# Mutations in a helical minibinder against a HigB family toxin

The site examined here poses a problem of mixed chemistry. Leucine, methionine and tryptophan side chains lie among charged groups and loop backbone, so a binder must cover nonpolar surface without stranding polar atoms that would otherwise bond to water. The target was a type II toxin-antitoxin system HigB family toxin from Verrucomicrobiota, and the binder was a 94-residue minibinder that met it with two helices. All structures and binding outcomes described here came from computation rather than measurement.

Target sequence: MVLIVRLIKRSTLREYATRFPKAVRPLDDWARLAVSGAWQNFVETRRMFPHADQIKVKSGRTVTIFNVCGNDFRLITAIHYDKQKIFVLNFLTHAEYSRNTWKNRR

Starting binder sequence: DKKLKKELEKFFKDYKKRMNGLLEYFKEKLKENPKKKKLIKAQAKRIFNVLLGIQIGRFEDLVKKFPKKKRKKIKKLFKKEKKKAKKKLKKLIQ

In silico complex, binder last:
């Protein structure tokens, strides 16, 4: 059985890349690697994405944060390991991420 | 210049770490899941090829920063490293 990770709202990555042209290839690289794996949990995700963080937001949900273009951007996701789905939630500059207001909408 | 040389050294160090880390991860998965060997080998091959493609793109961007005289030697070095990683994958999925 081949395990396939589905990336929900992949078209939204194109919108982020339009807003931030320098992120075009880094977002594509991220997406290609993310859907290629069979990550069972955050420990495994961090092996492939060493700077990934996992945090709990105001709603009590857990989100996974990926660095894109080094430290320039944060890609905010929700990963459902049991269903092998990744939801793309937000794409923030470092400054926007540091202000923590994005947590209120998740 | 010395800045570009450091970037190249960092690239190869990071490349080796990531490719070897992936191969060790799947080596562990194969040992832990003897009934799923065929599935895990297929996954290892797929993910290896994706990661290698990403590294090739990063290498191509880096090598463009070097004088044309130096690019051929640098490309030959990367070709050798790619062969080493592919040989390790072949042994793993054999």
């Amino acid at each position: 059985m081949v395990l396939i990770v589905r990336l929900i709202k992949r078209s939204t990555l194109r919108e982020y890349a339009t807003r931030f042209p320098k992120a075009v290839r880094p977002l594509d690289d991220w997406a290609r690697l993310a859907v290629s794996g069979a990550w069972q949990n955050f420990v495994e995700t961090r092996r492939m994405f060493p700077h990934a963080d996992q945090i709990k937001v105001k709603s009590g949900r857990t989100v996974t944060i990926f660095n894109v273009c080094g430290n320039d951007f944060r890609l905010i996701t929700a990963i459902h390991y049991d269903k092998q789905k990744i939801f793309v939630l937000n794409f923030l500059t470092h400054a926007e991420y540091s202000r923590n207001t994005w947590k209120n909408r998740r | 210049d010395k800045k570009l040389k450091k970037e190249l050294e960092k690239f190869f160090k990071d490349y080796k770490k990531r490719m070897n880390g992936l191969l060790e991860y799947f080596k562990e998965k194969l040992k832990e899941n003897p009934k799923k060997k065929k599935l895990i080998k297929a996954q290892a091959k797929r993910i290896f090829n994706v990661l290698l493609g990403i590294q090739i793109g990063r290498f191509e961007d880096l090598v463009k920063k070097f004088p044309k005289k130096k690019r051929k030697k640098i490309k030959k070095l990367f070709k050798k490293e790619k062969k080493k990683a592919k040989k390790k994958l072949k042994k793993l999925i054999q």

At each step, a script introduced mutations into the parent sequence, meaning the best design up to that point, and the variant was compared with that parent. Target residues are always identified as such; all others belong to the binder.

## Helix 2 and the edges of the site

Step 1 combined L51R and I54V. L51 had no persistent contact with the target, while I54 rested against target D29. The variant's affinity was estimated to be lower than that of the parent sequence. R51 formed a hydrogen bond to the backbone of target M48 and V54 stayed against target D29, but V50 lost touch with target S36. The new bond may not have compensated for looser packing in this background.

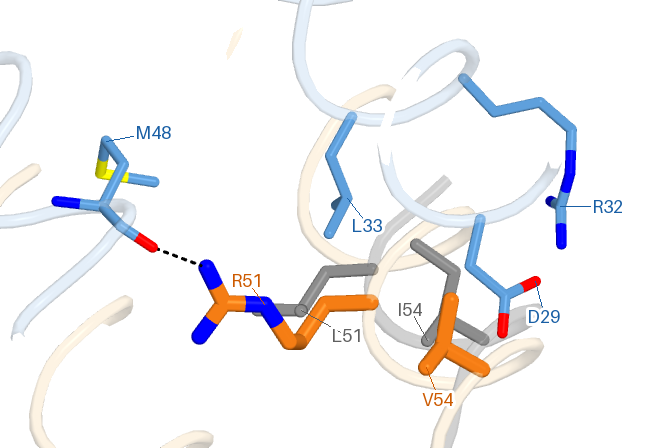
I54V and L51R with target D29, R32, L33 and M48, showing old side chains in gray, new ones in orange and target residues in blue. The close-ups each come from a single predicted structure, whose polar contacts are dashed; the text counts only contacts that most of the models share.

Step 2 introduced L39M and D61N. L39 lay against target M1 and V2, and D61 formed a salt bridge with target R25. Should this pair be adopted, the target would be expected to be held far more weakly. The variant could not be placed reliably on the target. Removing the charge that paired with target R25 was a plausible cause, although L39M may have contributed.

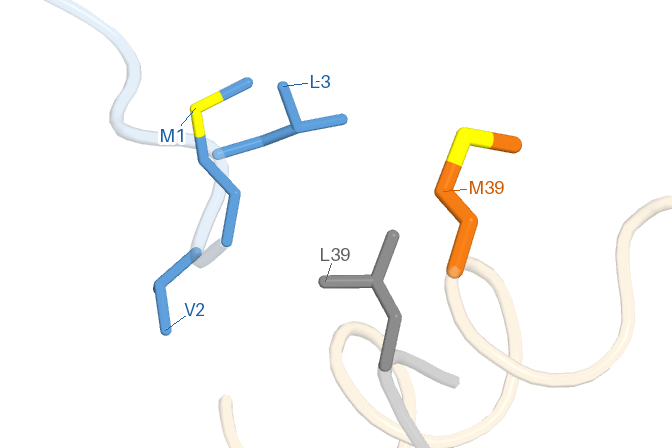
L39M with target M1, V2 and L3.

Step 3 paired L22I, at a residue touching target M48, with G53P, at one making no regular contact. The modelled interaction kept roughly the strength of the parent sequence, which was retained. I22 still met target M48, P53 stayed clear of the target, and I54 added contacts with target R32 and L33. Exchanging leucine for its isomer apparently preserved the nonpolar fit.

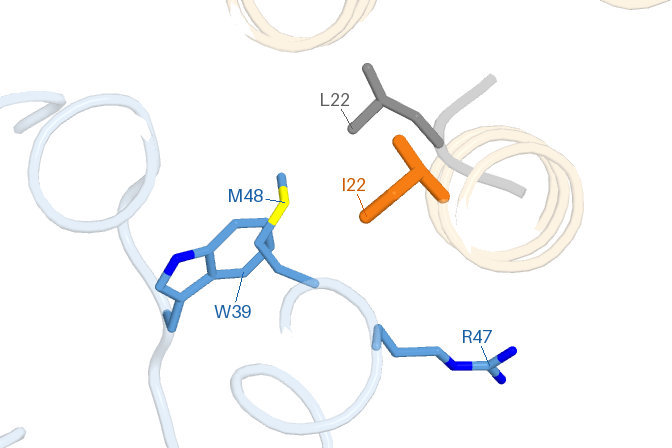
L22I with target W39, R47 and M48.

Step 4 tested I47S and V50I. I47 covered target S36, G37 and W39, and V50 sat against target R32, L33 and S36. Relative to the parent sequence, the predicted outcome was a loss. S47 hydrogen-bonded to target S36, including its backbone, and I50 kept only target R32 and L33. Helix 1 gained contacts with target A38 and P50, but Y25 lost its hydrogen bond to target E44 and its contact with target R47, and R46 lost its bond to target S36. Serine was probably a poor replacement for nonpolar cover, though its effect was not isolated.

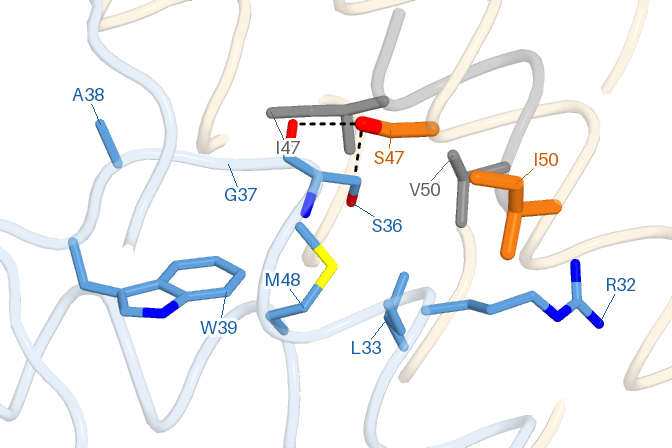
I47S and V50I with target R32, L33, S36, G37, W39 and neighbouring residues.

Step 5 brought together R46K and G57W. R46 donated a hydrogen bond to the backbone of target S36, and G57 only grazed target R25. In silico, affinity declined sharply relative to the parent sequence, and no credible bound arrangement emerged. Lysine may have failed to reproduce the bonding geometry of arginine, or tryptophan may have been too large for the space beside a glycine.

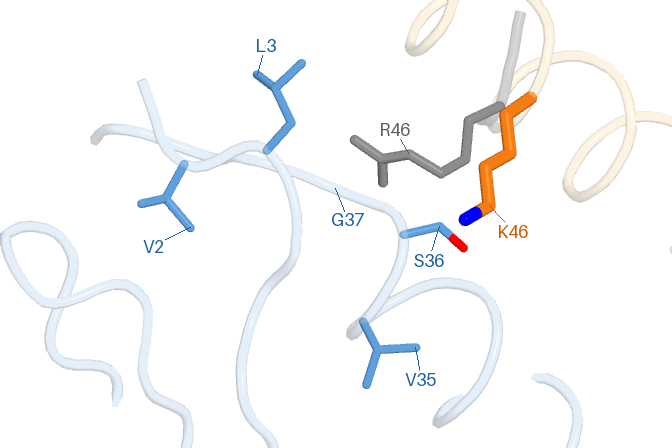
R46K with target V2, L3, V35, S36 and G37.

Step 6 combined E28V and R46M. E28 formed a salt bridge with target R47, and R46 held its bond to the target S36 backbone. Affinity was estimated to be far below that of the parent sequence, and the binding mode was again uncertain. Neither new side chain could make the polar interaction of its predecessor, so either mutation could have been responsible.

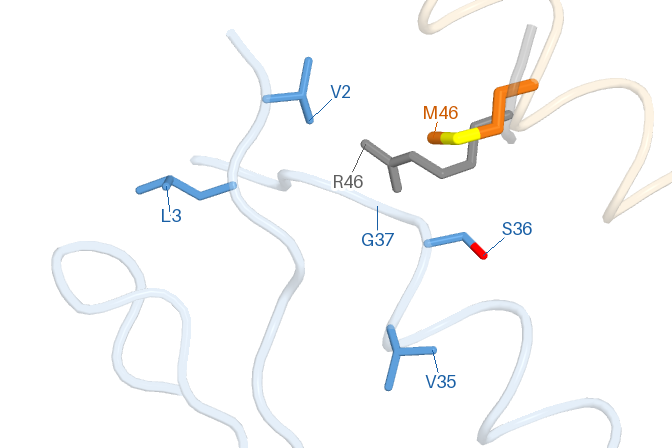
R46M with target V2, L3, V35, S36 and G37.

## Helix 1 and its neighbours on helix 2

Step 7 introduced E24I and Y25L. E24 had no lasting target contact, whereas Y25 lay against target E44 and R47 and hydrogen-bonded to the former. With this pair adopted, the target was predicted to be held more tightly, and the variant became the parent sequence. I24 met target R47, and L25 contacted target E44, R47 and M48. K17 reached target P50 and K29 bonded to the backbone of target A38, while I47 lost target W39 and V50 lost target S36. Charged side chains have nonpolar stems, and covering these together with the methionine may have outweighed the lost tyrosine hydrogen bond.

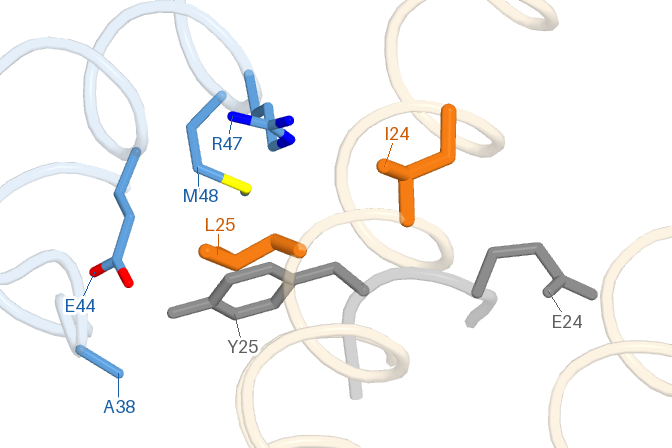
Y25L and E24I with target A38, E44, R47 and M48.

Step 8 tested K17E and N20D. K17 touched target P50, and N20 did not consistently reach the target. The computed interaction stayed about as strong as that of the parent sequence, and neither mutation was kept. E17 still touched target P50, D20 remained uninvolved, and the G57 backbone gained a hydrogen bond to target R25. A contact with proline presumably depended little on the sign of the charge.

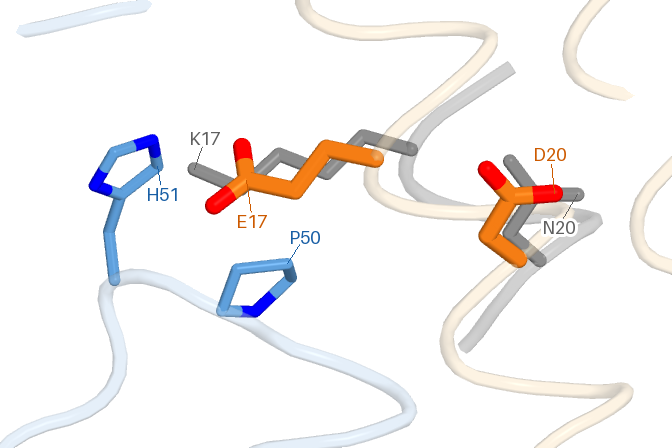
K17E and N20D with target P50 and H51.

Step 9 paired E28Q with I54L. E28 was the salt-bridge partner of target R47, and I54 adjoined target D29. The predicted outcome against the parent sequence was a large loss. L54 remained by target D29, but Q28 no longer engaged the target, I24 left target R47 and L51 left target L33. Relief of a like-charge approach between E32 and target E44 evidently did not compensate. As in step 6, the result suggested a role for the charge at position 28, without isolating it.

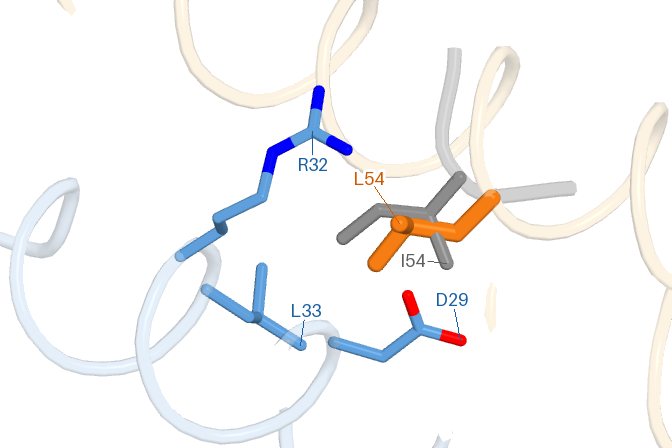
I54L with target D29, R32 and L33.

Step 10 combined K29Y and I47L. K29 formed a salt bridge with target E44 and lay against target A38, bonding to its backbone; I47 touched target S36 and G37. In silico, affinity fell far below that of the parent sequence. Y29 contacted and hydrogen-bonded to both former partners, L47 reached target L33, S36, W39 and M48, and E32 was no longer close to target E44. These apparently favorable contacts did not explain the result, although the loss of the salt bridge might have.

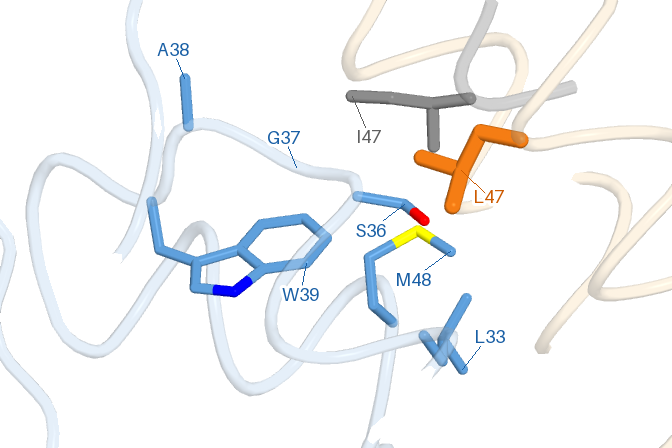
I47L with target L33, S36, G37, A38, W39 and M48.

Step 11 introduced R18N and K29L. R18 only brushed target L33 and M48, while K29 engaged target A38 and E44. The variant's estimated affinity was much lower than that of the parent sequence, and no dependable complex was obtained. Leucine could supply neither the charge nor the side-chain hydrogen bond of lysine, making K29L the likelier cause.

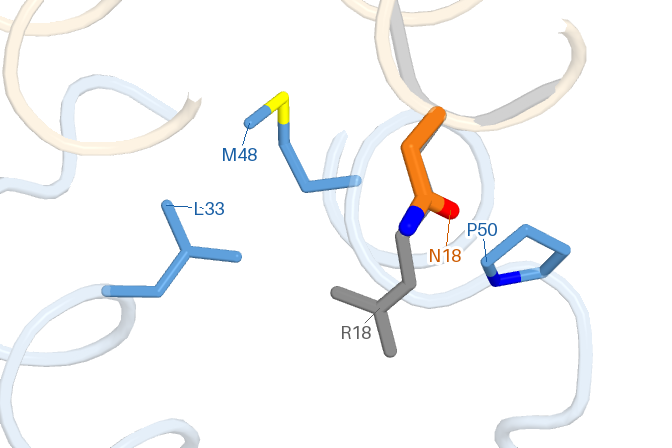
R18N with target L33, M48 and P50, with the variant laid onto the earlier design's pose.

## The faces of both helices

Step 12 tested L25F and I54F. L25 contacted target E44, R47 and M48, and I54 lay against target D29. If these mutations were adopted, the target would be expected to be held more weakly. The binder took up a different position, with F25 against target R32 and F54 against target G37, W39, E44, R47 and M48. The two residues had roughly traded ends of the site, suggesting that the original arrangement did not readily accommodate both rings.

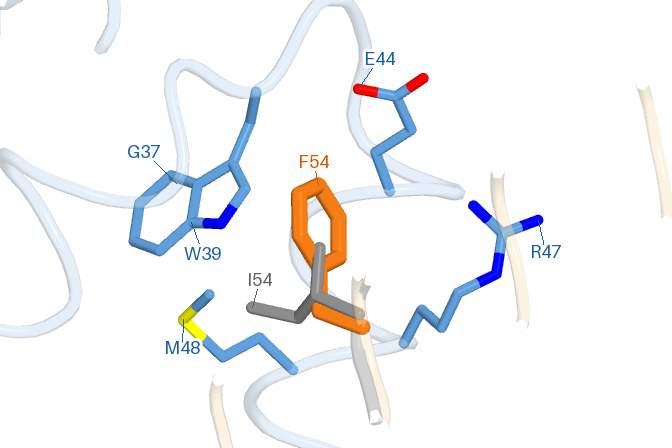
I54F with target G37, W39, E44, R47 and M48, with the old binder laid onto the new pose.

Step 13 paired K29S, at the residue bonding to target A38 and E44, with I54R, at the neighbour of target D29. The modelled interaction lost much of its strength against the parent sequence, and the binder's placement was unresolved. Serine was probably too short to replace lysine, as well as uncharged. Arginine could in principle have paired with target D29, but it may also have been crowded or repelled by target R32.

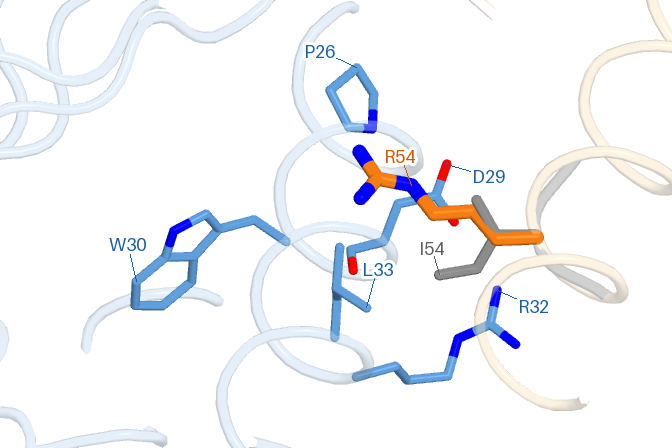
I54R with target P26, D29, W30, R32 and L33, with the variant laid onto the earlier design's pose.

Step 14 combined I47V and V50F. I47 touched target S36 and G37, and V50 touched target L33. Compared with the parent sequence, the predicted outcome was a heavy loss, with no well-defined binding mode. Valine removed only a little volume, whereas phenylalanine added a rigid ring close to a target helix, so crowding at position 50 seemed the more plausible explanation.

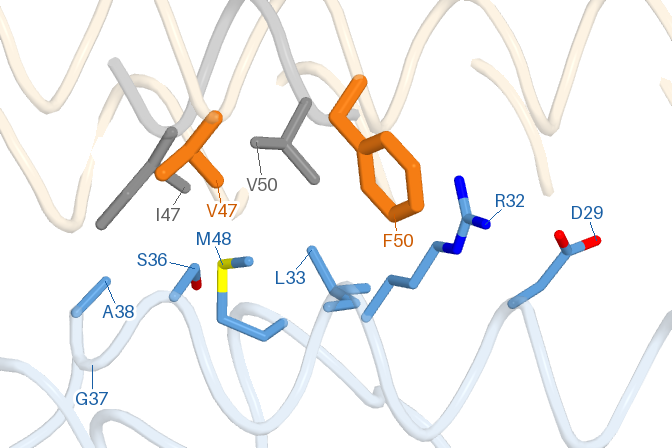
I47V and V50F with target D29, R32, L33, S36, G37, A38 and M48.

Step 15 introduced L25Y and K29H. L25 lay against target E44, R47 and M48, and K29 bonded to target A38 and E44. In silico, affinity declined steeply relative to the parent sequence. The restored tyrosine touched target W39, E44 and R47 but missed target M48, and H29 made no sustained contact. Reversing part of step 7 and losing the lysine's interactions may both have been costly.

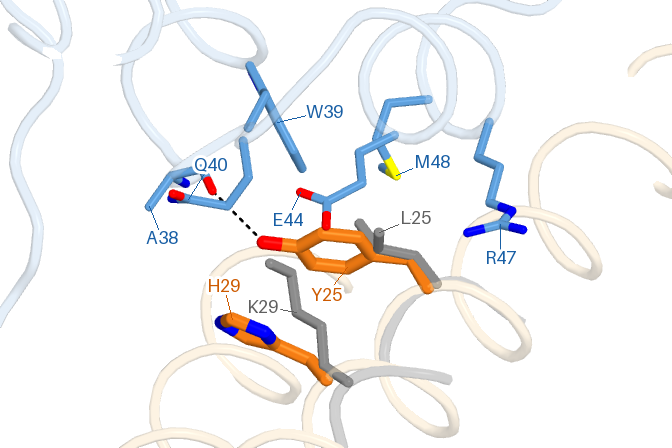
L25Y and K29H with target A38, W39, Q40, E44, R47 and M48.

Step 16 tested L22V and L51R. L22 contacted target M48, and L51 now contacted target L33. The variant's affinity was estimated to be higher than that of the parent sequence, and both mutations were carried forward. V22 kept its contact, R51 stayed against target L33 while hydrogen-bonding to the backbone of target M48, and I47 also reached target M48. The same arginine bond had accompanied a predicted loss in step 1. Its value therefore seemed to depend on context, perhaps on the contact with target L33 or on room left by the smaller V22.

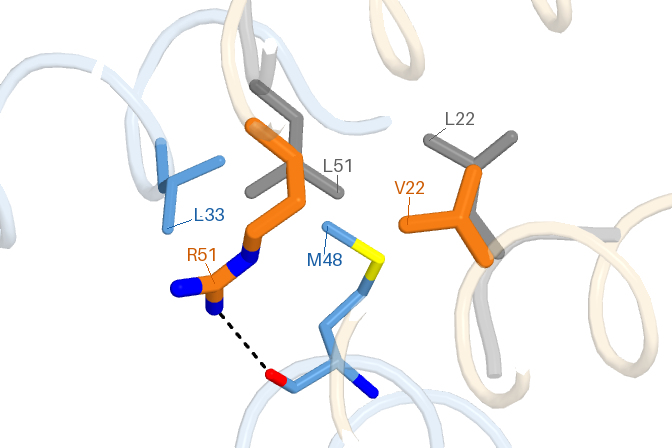
L51R and L22V with target L33 and M48.

## The length of helix 2

Step 17 paired L39Q with D61E. L39 by then made only glancing contact with target M1, and D61 formed a salt bridge with target R25. With this pair adopted, the target was predicted to be held about equally tightly, so the parent sequence was unchanged. Q39 remained marginal, and E61 preserved the salt bridge. Together with step 2, this suggested that charge mattered more than length at position 61.

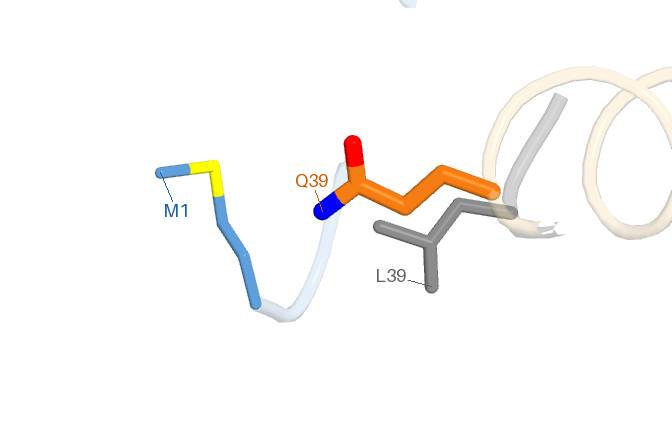
L39Q with target M1.

Step 18 combined I47V and I54V. I47 contacted target S36, G37 and M48, and I54 contacted target D29 and L33. The computed interaction gained strength, and the variant became the parent sequence. V47 exchanged target G37 for target W39 and kept its other partners, while V54 retained both of its own. The shorter side chains may have let helix 2 settle more closely. Each mutation had appeared earlier in a pair predicted to bind less well, so a pair's result was no verdict on its members.

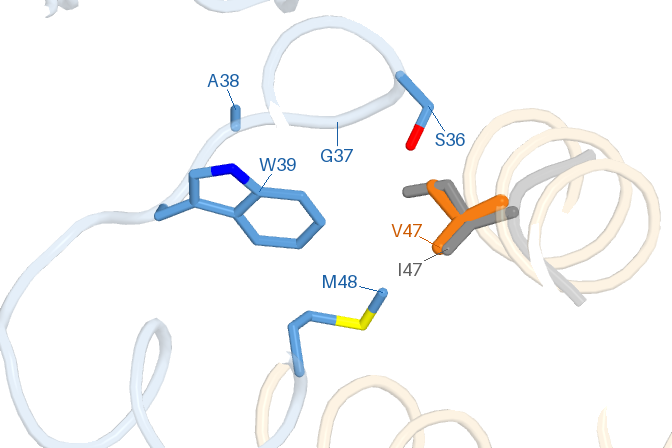
I47V with target S36, G37, A38, W39 and M48.

Step 19 introduced M19F and R58Q. M19 had no regular target contact, and R58 only skimmed target R25 and D29. The predicted outcome against the parent sequence was essentially a tie, and the pair was not kept. F19 stayed off the target and Q58 remained peripheral, which probably explained the tolerance.

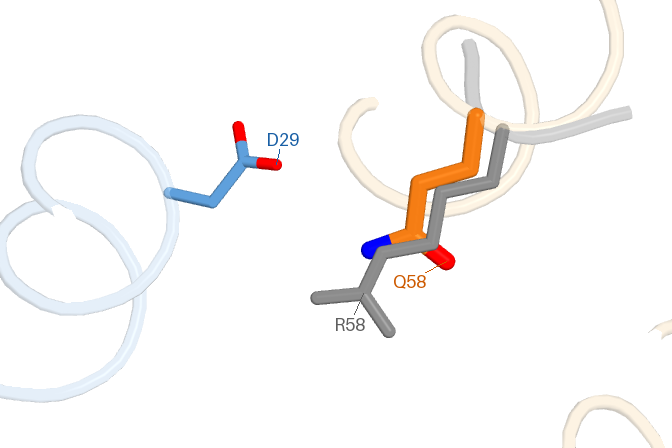
R58Q with target D29.

## The complete interface

The best design was that of step 18, carrying L22V, E24I, Y25L, I47V, L51R and I54V. Its interface was modelled with confidence, and its predicted binding was far better than that of the starting design.

Final binder sequence: DKKLKKELEKFFKDYKKRMNGVLILFKEKLKENPKKKKLIKAQAKRVFNVRLGVQIGRFEDLVKKFPKKKRKKIKKLFKKEKKKAKKKLKKLIQ

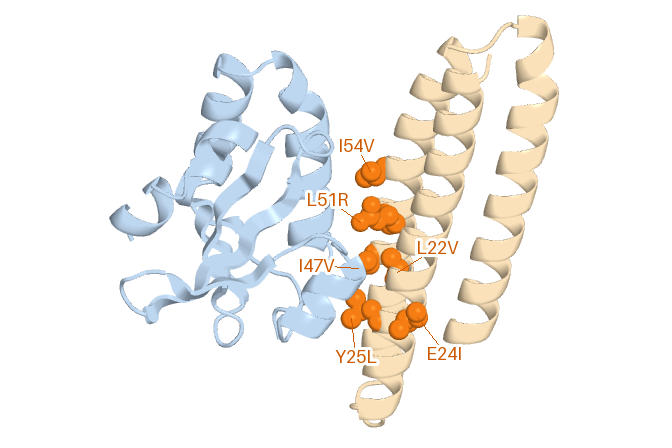
The whole final complex, with the target in pale blue, the binder in pale orange and side chains that differ from the start as orange spheres.

The predictions favored compact aliphatic side chains at the center of this site. On helix 1, V22, I24 and L25 together covered target W39, E44, R47 and M48. On helix 2, V47 met target S36, W39 and M48, while V50 and V54 lined the target helix from D29 to S36. R51 suited this setting by combining contact with target L33 and a hydrogen bond to the target M48 backbone.

Around that center, the predictions favored keeping complementary polar groups: E28 for target R47, K29 for target E44 and the A38 backbone, R46 for the target S36 backbone, and either acidic residue at position 61 for target R25. The substitutions tried at positions 17, 19, 20, 39, 53 and 58 could be accommodated, and the nearness of E32 to target E44 remained an untested possible liability.

Because mutations were always paired, individual effects remained inferences. With that reservation, the predictions argued against neutralizing a salt-bridge partner, replacing R46, placing serine at position 47 or arginine at 54, and introducing aromatic rings at positions 25, 29, 50, 54 or 57.